# A minibinder on the sheet edge of D-arabinitol 2-dehydrogenase

The surface we are covering is an exposed β-strand, flanked by helices rich in hydrophobic side chains, with a polar loop at either end. It belongs to D-arabinitol 2-dehydrogenase (ribulose-forming) from leotiomyceta. Our 69-residue minibinder lays a strand along this edge and rests two helices beside it.

Here is the target: MERKSPGSIVMIGSMSGAVVNVPQPQAPYNAAKAAIRHLAASLAVEWAGANIRVNCISPGYMLTALTQKILDDNPELNKKWTSLIPQGKIGRPEDLMGAVAFLLSDASKYVTGADLRVDGGYTLT

And here is the starting design: MSEKLKELLEKLKEKIKEYKSSDSSDESLAKALAEVFKEYFDEDDEDGGVFIVIIKFGNKVEVPKMKLN

Computed backbone of the complex, before any changes:
């Protein structure tokens, strides 16, 4: 064992900052997502020798207190978001907890530089 | 936004160099990384740029707090 404890870092990208009231342009969202993925991958390589894993979670649309209020006020936006999600429903913050626990634990000890999508299939459409 | 991400990457690379060239403890590194991420989040108040970062070494967990304001 090296003298330092094993480390794990999980980066969670913003799931809805730019889309809260309107559909957002895809290009800025995709650029921000690629930057987070690149950061995690770069650090994963650079810190592997120090026994530090670095992974990213890419959330889809999530029901937070803020987005719930907005969607309650905008049934058409709610329908639009759910129509873009293959699983047919907007995610909840607790849908991220399993991914976080997995990536922080020894269950993922051979996983580094990964981007785990938790988005109900949204980014595939 | 991409310019701020470039700055973040450079600061993190500097911390890696310092860590490799010194006998820093895991707690010291976790705190240093948290400070770099916190500075980035505090300066980035764009709608699409909010990150959550969870840093765990052994049983110790650091989560830089975001400032939206």
């Amino acid at each position: 064992m090296e003298r330092k404890s094993p480390g794990s870092i999980v980066m969670i990208g913003s799931m809805s900052g730019a889309v809260v009231n309107v559909p957002q342009p895809q290009a800025p969202y995709n650029a921000a997502k690629a930057a987070i993925r690149h950061l995690a991958a770069s650090l994963a390589v650079e810190w592997a020798g120090a026994n530090i894993r670095v992974n990213c979670i890419s959330p889809g649309y999530m029901l937070t207190a803020l987005t719930q209020k907005i969607l309650d006020d905008n049934p058409e936006l709610n329908k639009k978001w759910t129509s873009l999600i293959p699983q047919g429903k907007i995610g909840r913050p607790e849908d991220l907890m399993g991914a976080v626990a997995f990536l922080l634990s020894d269950a993922s000890k051979y996983v580094t530089g990964a981007d785990l999508r938790v988005d109900g299939g949204y980014t595939l459409t | 936004m991409s310019e701020k991400l470039k700055e973040l990457l450079e600061k993190l690379k500097e911390k890696i160099k310092e860590y490799k060239s010194s006998d820093s403890s895991d707690e010291s590194l976790a705190k240093a990384l948290a400070e770099v991420f916190k500075e980035y989040f505090d300066e980035d108040d764009e709608d699409g740029g909010v990150f959550i970062v969870i840093i765990k070494f052994g049983n110790k967990v650091e989560v830089p707090k975001m400032k939206l304001n």

Every structure and effect you will meet is a model's prediction, untested by experiment. We compare each mutant with the working design, the best so far. Residues are the binder's unless I assign them to the target.

## The first helix and the paired strand

We begin with lysine in place of Leu9 and aspartate in place of Val50. Predicted binding is essentially unchanged, so we keep the starting design. Position 9 trades packing on target Leu39 for target Leu43 and a salt bridge with target Glu46. The binder shifts, and the backbone of loop residue 50 switches its hydrogen bond from target Ser14 to target Lys33. Gains and losses may cancel.

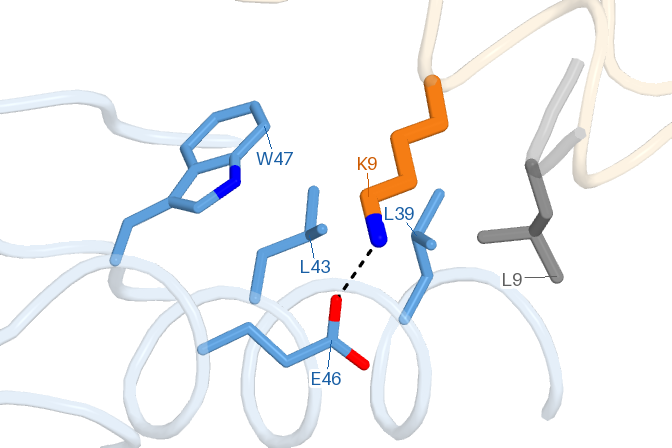
Lysine in place of Leu9 near target Leu39, Leu43 and Glu46, with the old side chain gray, the new one orange and target residues blue. The close-ups each come from a single predicted structure, whose polar contacts are dashed; the text follows the consensus of the predictions, so the two can differ.

Next come valine in place of Ser25, glutamate in place of Ile54 and alanine in place of Phe57. This mutant is predicted to bind more weakly, and its position on the target is uncertain. In the paired strand, Ile54 normally rests against target Val100 and Leu104, and Phe57 against target Gly7 and Ile52. Putting a charge on that hydrophobic surface is a plausible cost.

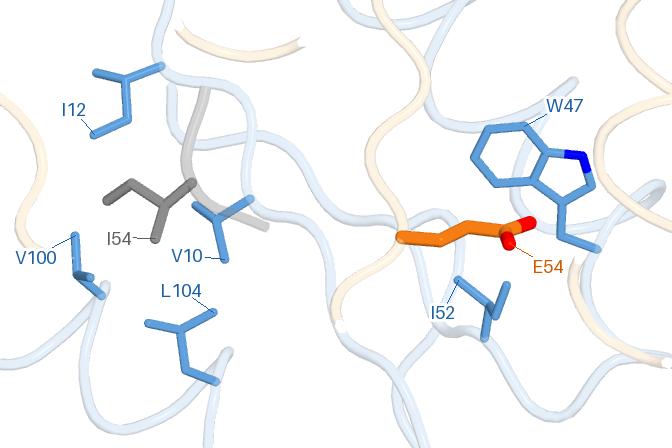
Glutamate in place of Ile54, overlaid on the earlier pose, near target Val10, Val100 and Leu104.

Now take tyrosine in place of Leu5, lysine in place of Leu9 and isoleucine in place of Phe57. The predicted effect is positive, and all three enter the working design. Position 5 moves from target Ala35 to target Leu39, while Lys9 keeps its own contact with that leucine and adds the salt bridge to target Glu46. Ile57 only grazes the phenylalanine's former partners, so the helix seems the likelier source of the gain.

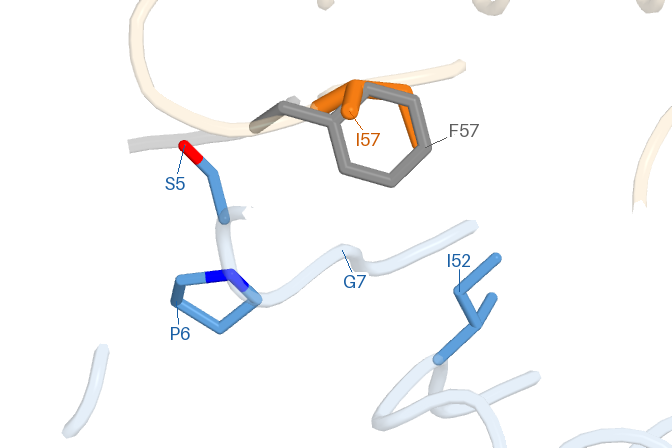
Isoleucine in place of Phe57, beside target Pro6, Gly7 and Ile52.

With tyrosine in place of Lys20 and serine in place of Asp44, predicted binding is much stronger, and we keep both. Lys20 hardly reaches the target, whereas Tyr20 hydrogen-bonds to the backbone of target Ala50. The binder also shifts, bringing Phe37 onto target Leu43. Position 44 makes no lasting contact either way, which points toward the tyrosine without isolating it.

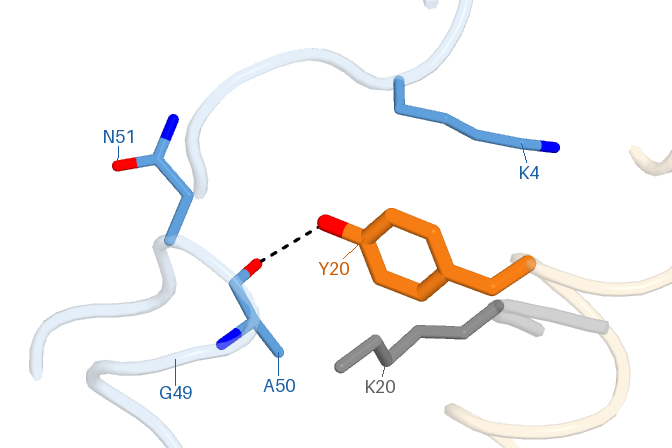
Tyrosine in place of Lys20, near target Lys4, Gly49 and Ala50.

## The helix face and the loop before the strand

Consider tyrosine in place of Leu8, asparagine in place of Gly49 and isoleucine in place of Val53. This mutant scores far below the working design. Position 8 loses its packing on target Leu39, and position 49 its backbone hydrogen bond with target Ser14. Ile53 keeps target Met11 and adds target Ile9, apparently too little to compensate.

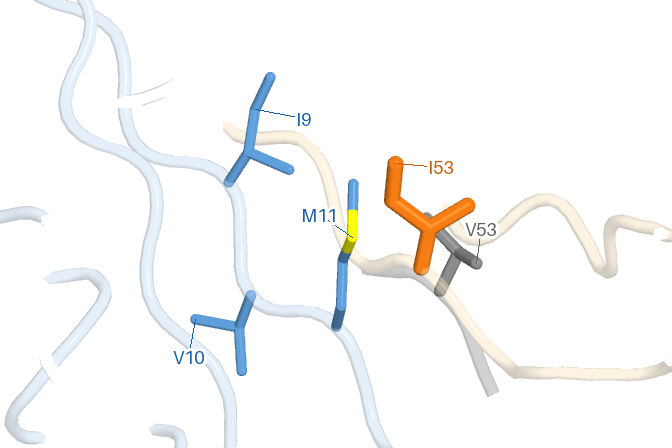
Isoleucine in place of Val53, alongside target Ile9, Val10 and Met11.

What about valine in place of Leu8 and alanine in place of Gly49? The pair is predicted to impair binding. Ala49 exchanges the bond to target Ser14 for packing on target Ala32 and Ile36, and Val8 lets go of target Leu39. Valine is shorter than leucine and less comfortable in a helix, and either property could matter.

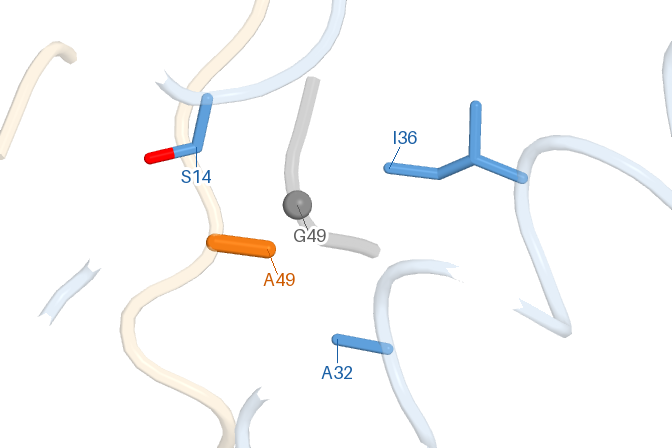
Alanine in place of Gly49, with target Ser14, Ala32 and Ile36.

The next mutant has leucine in place of Tyr5, phenylalanine in place of Tyr20 and arginine in place of Ser24. Predicted binding is much weaker. Position 5 still meets target Leu39, and position 24 still only brushes target Lys4. Phe20 lies against target Lys4 and Ala50 but has no hydroxyl to bond with the backbone. That loss is my suspect, although the binder shifts and loses other hydrogen bonds too.

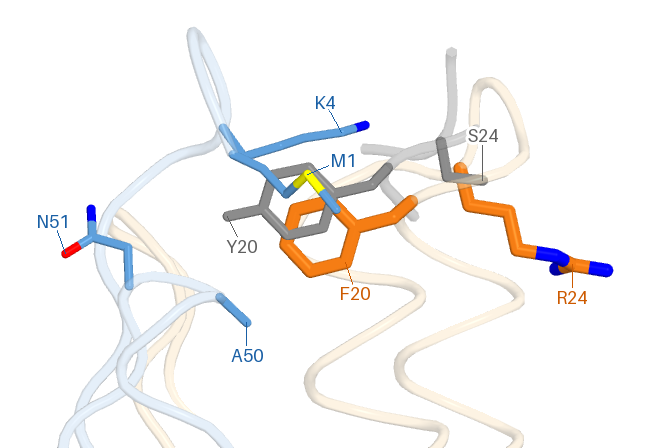
Phenylalanine in place of Tyr20 and arginine in place of Ser24, near target Lys4 and Ala50.

## Along the target's helix and strand

Here we have lysine in place of Ile16, aspartate in place of Val50 and valine in place of Ile52. The predicted effect is strongly negative. Position 16 leaves target Trp47 and Ile52, position 50 leaves target Ile36, and in the shifted complex Lys9 loses its salt bridge. Val52 preserves the contacts with target Ile12, so the trouble probably lies elsewhere.

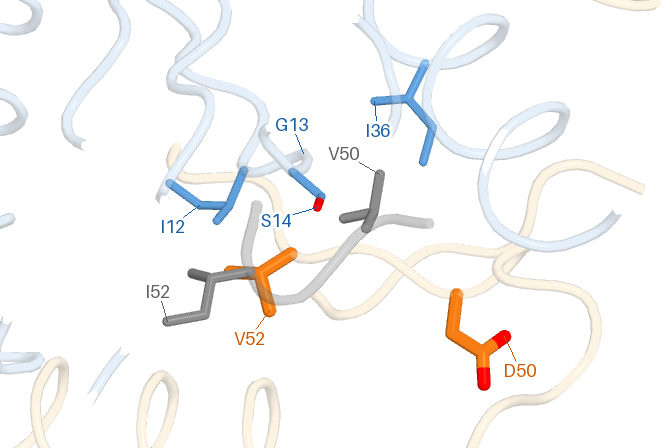
Valine in place of Ile52 and aspartate in place of Val50, near target Ile12, Ser14 and Ile36.

Histidine in place of Tyr5, together with isoleucine in place of Lys9, scores below the working design. His5 only skims target Leu39, where tyrosine rests. Ile9 can make neither lysine's hydrogen bond to target Ser42 nor its salt bridge to target Glu46. Lys13 picks up that glutamate, but seemingly cannot cover both losses.

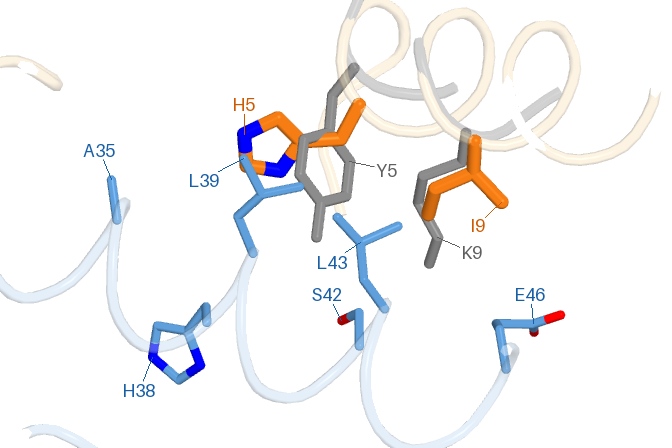
Isoleucine in place of Lys9 and histidine in place of Tyr5, facing target Leu39, Ser42 and Glu46.

On the strand, we have tyrosine in place of Phe51 and aspartate in place of Lys56. This mutant is predicted to bind far more weakly, with no reliable placement to inspect. Both original residues pair with the target's backbone, and Lys56 also leans on target Leu104. Aspartate lacks lysine's long hydrocarbon stem and forms strands poorly, though the tyrosine's added hydroxyl could share the blame.

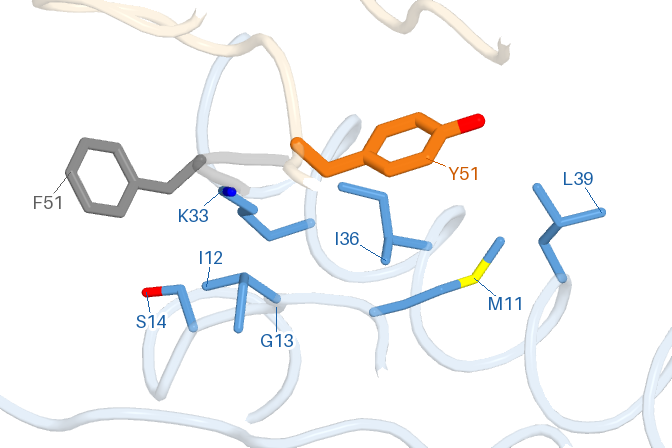
Tyrosine in place of Phe51, near target Met11, Ile12 and Ile36.

Now for lysine in place of Ile16 with threonine in place of Ile52. These changes are predicted to improve binding greatly, and both join the working design. Lys16 retains the packing on target Trp47 and adds a hydrogen bond to the backbone of target Glu46, as suits a long chain with a polar tip. Thr52, branched like isoleucine, keeps both backbone pairing and packing with target Ile12. Notice that the same lysine makes no stable contact alongside Asp50 and Val52, so its role appears to depend on its company.

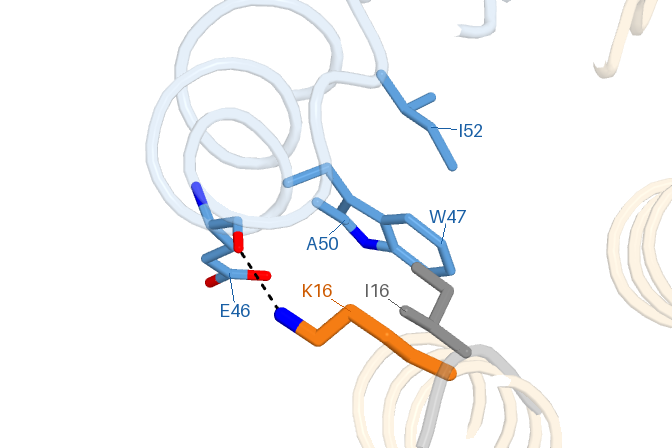
Lysine in place of Ile16, beside target Glu46 and Trp47.

## Around the target's Ser14 loop

With valine in place of Leu8 and glutamate in place of Asp45, predicted binding is far weaker. Glu45 comes just within reach of the loop at target Ser14, while Val8 nearly loses target Leu39. Farther along the helix, Lys9 and Leu12 leave target Leu43, and Lys16 loses its hydrogen bond. Shortening position 8 may unseat the helix.

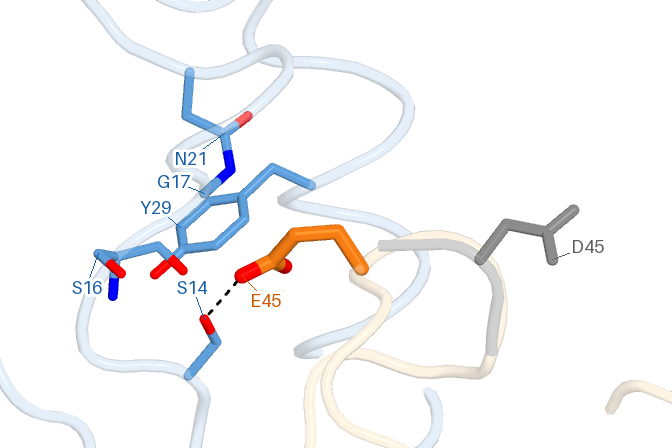
Glutamate in place of Asp45 near target Ser14, Ser16 and Gly17, with the old binder overlaid on the new pose.

Take glycine in place of Asp42, aspartate in place of Val50 and glutamine in place of Glu62. The predicted effect is negative. Positions 42 and 62 have no lasting target contact before or after. Asp50 gives up target Ile36 for backbone bonding to target Ser14, and Phe37 loses target Ile9 and Leu43. The lost packing may outweigh the new bonds.

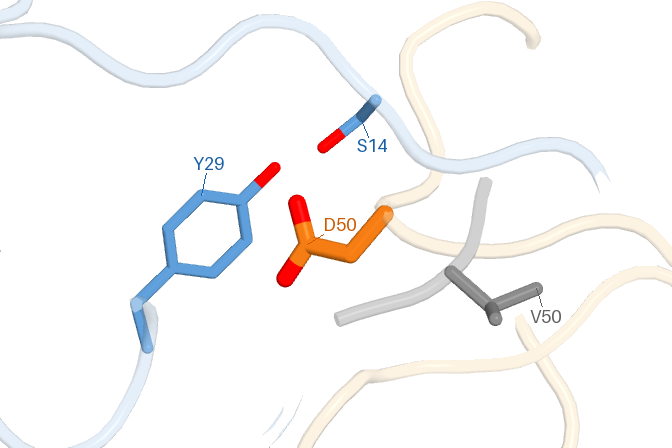
Aspartate in place of Val50 near target Ser14 and Tyr29, with the old binder superimposed on the new pose.

Threonine in place of Ser22 and alanine in place of Gly49 leave predicted binding about level, and neither is kept. Thr22 turns a glancing contact with target Lys4 into a backbone hydrogen bond. Ala49 retains the pairing with target Ser14 and also reaches target Ile36. The contacts do not explain why these additions bring no gain.

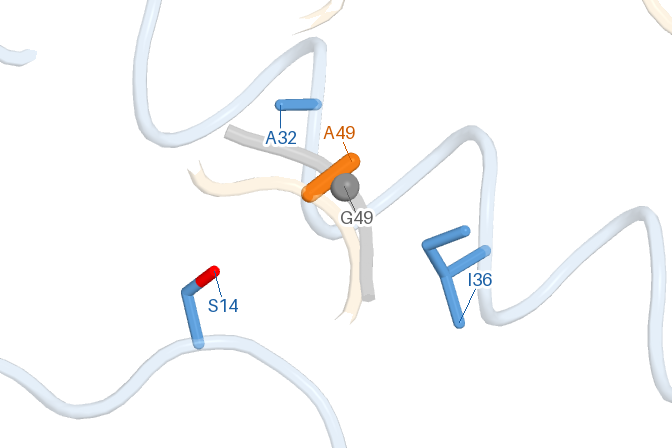
Alanine in place of Gly49, near target Ser14, Ala32 and Ile36.

A mutant with lysine in place of Glu7 and aspartate in place of Val50 is predicted to bind more weakly. Position 7 stays out of the interface. Asp50 leaves target Ile36 to hydrogen-bond with target Ser14 and Ser16, while the backbone bonds from Gly49 to target Ser14 and from Phe51 to target Ile12 disappear. The aspartate seems to fray the strand pairing.

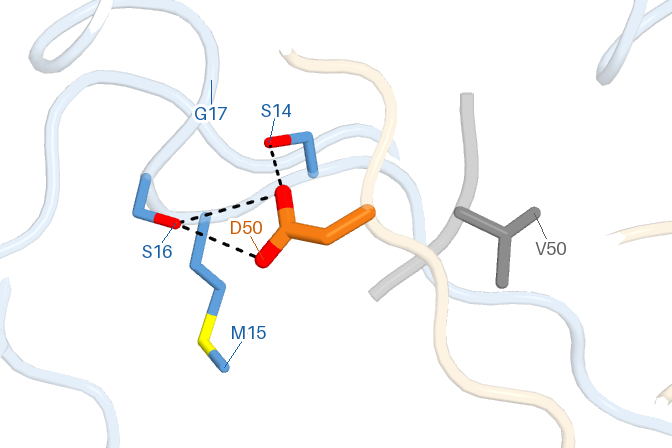
Aspartate in place of Val50 beside target Ser14 and Ser16, with the old binder laid over the new pose.

Combine alanine in place of Gly49 with aspartate in place of Val50, and the mutant scores below the working design. Asp50 again swaps target Ile36 for the two serines, Ala49 loses hold of the target, and Phe51 loses its backbone bond. Since Ala49 is tolerated alongside Thr22, the aspartate is the likelier cause.

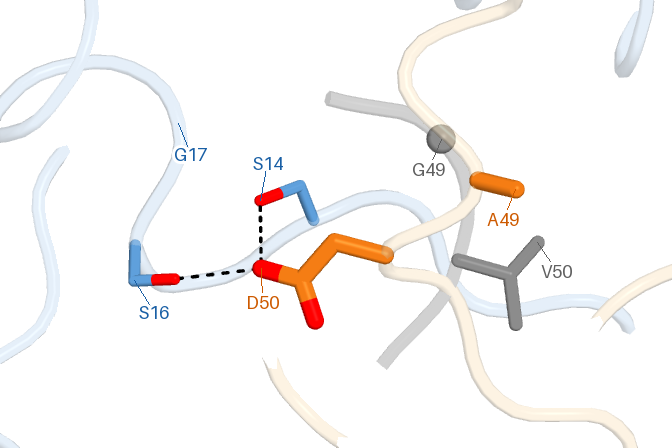
Aspartate in place of Val50 and alanine in place of Gly49 near target Ser14, Ser16 and Gly17, with the old binder overlaid on the new pose.

## The whole interface

The best design carries Tyr5, Lys9, Lys16, Tyr20, Ser44, Thr52 and Ile57. Its interface is modelled with confidence, and it is predicted to bind much more tightly than the starting design.

Here is its sequence: MSEKYKELKEKLKEKKKEYYSSDSSDESLAKALAEVFKEYFDESDEDGGVFTVIIKIGNKVEVPKMKLN

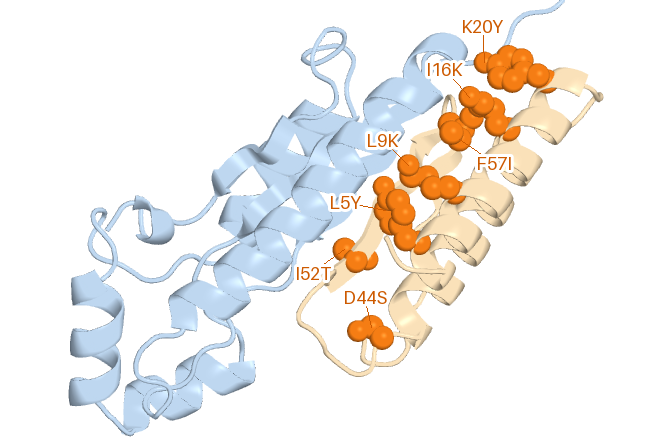
The final complex, with the target pale blue, the binder pale orange and side chains that differ from the start as orange spheres.

So what does this target want? The predictions favor backbone pairing from Gly49 to Gly58 along the target's exposed edge, with hydrophobic side chains at positions 53 to 55, a long one at 56 against target Leu104, and room for threonine at 52. On the first helix, they favor tyrosine at 5 and leucines at 8 and 12 over target Leu39 and Leu43. Beside that patch, they favor long side chains that both pack and bond: lysines at 9 and 16 around target Glu46, and tyrosine at 20 reaching target Ala50.

Because the changes come in groups, individual roles remain inferences. Still, the predictions favor keeping Leu8, the hydroxyl of Tyr20 and a hydrophobic residue at 50 against target Ile36, and avoiding acidic side chains at positions 50, 54 and 56.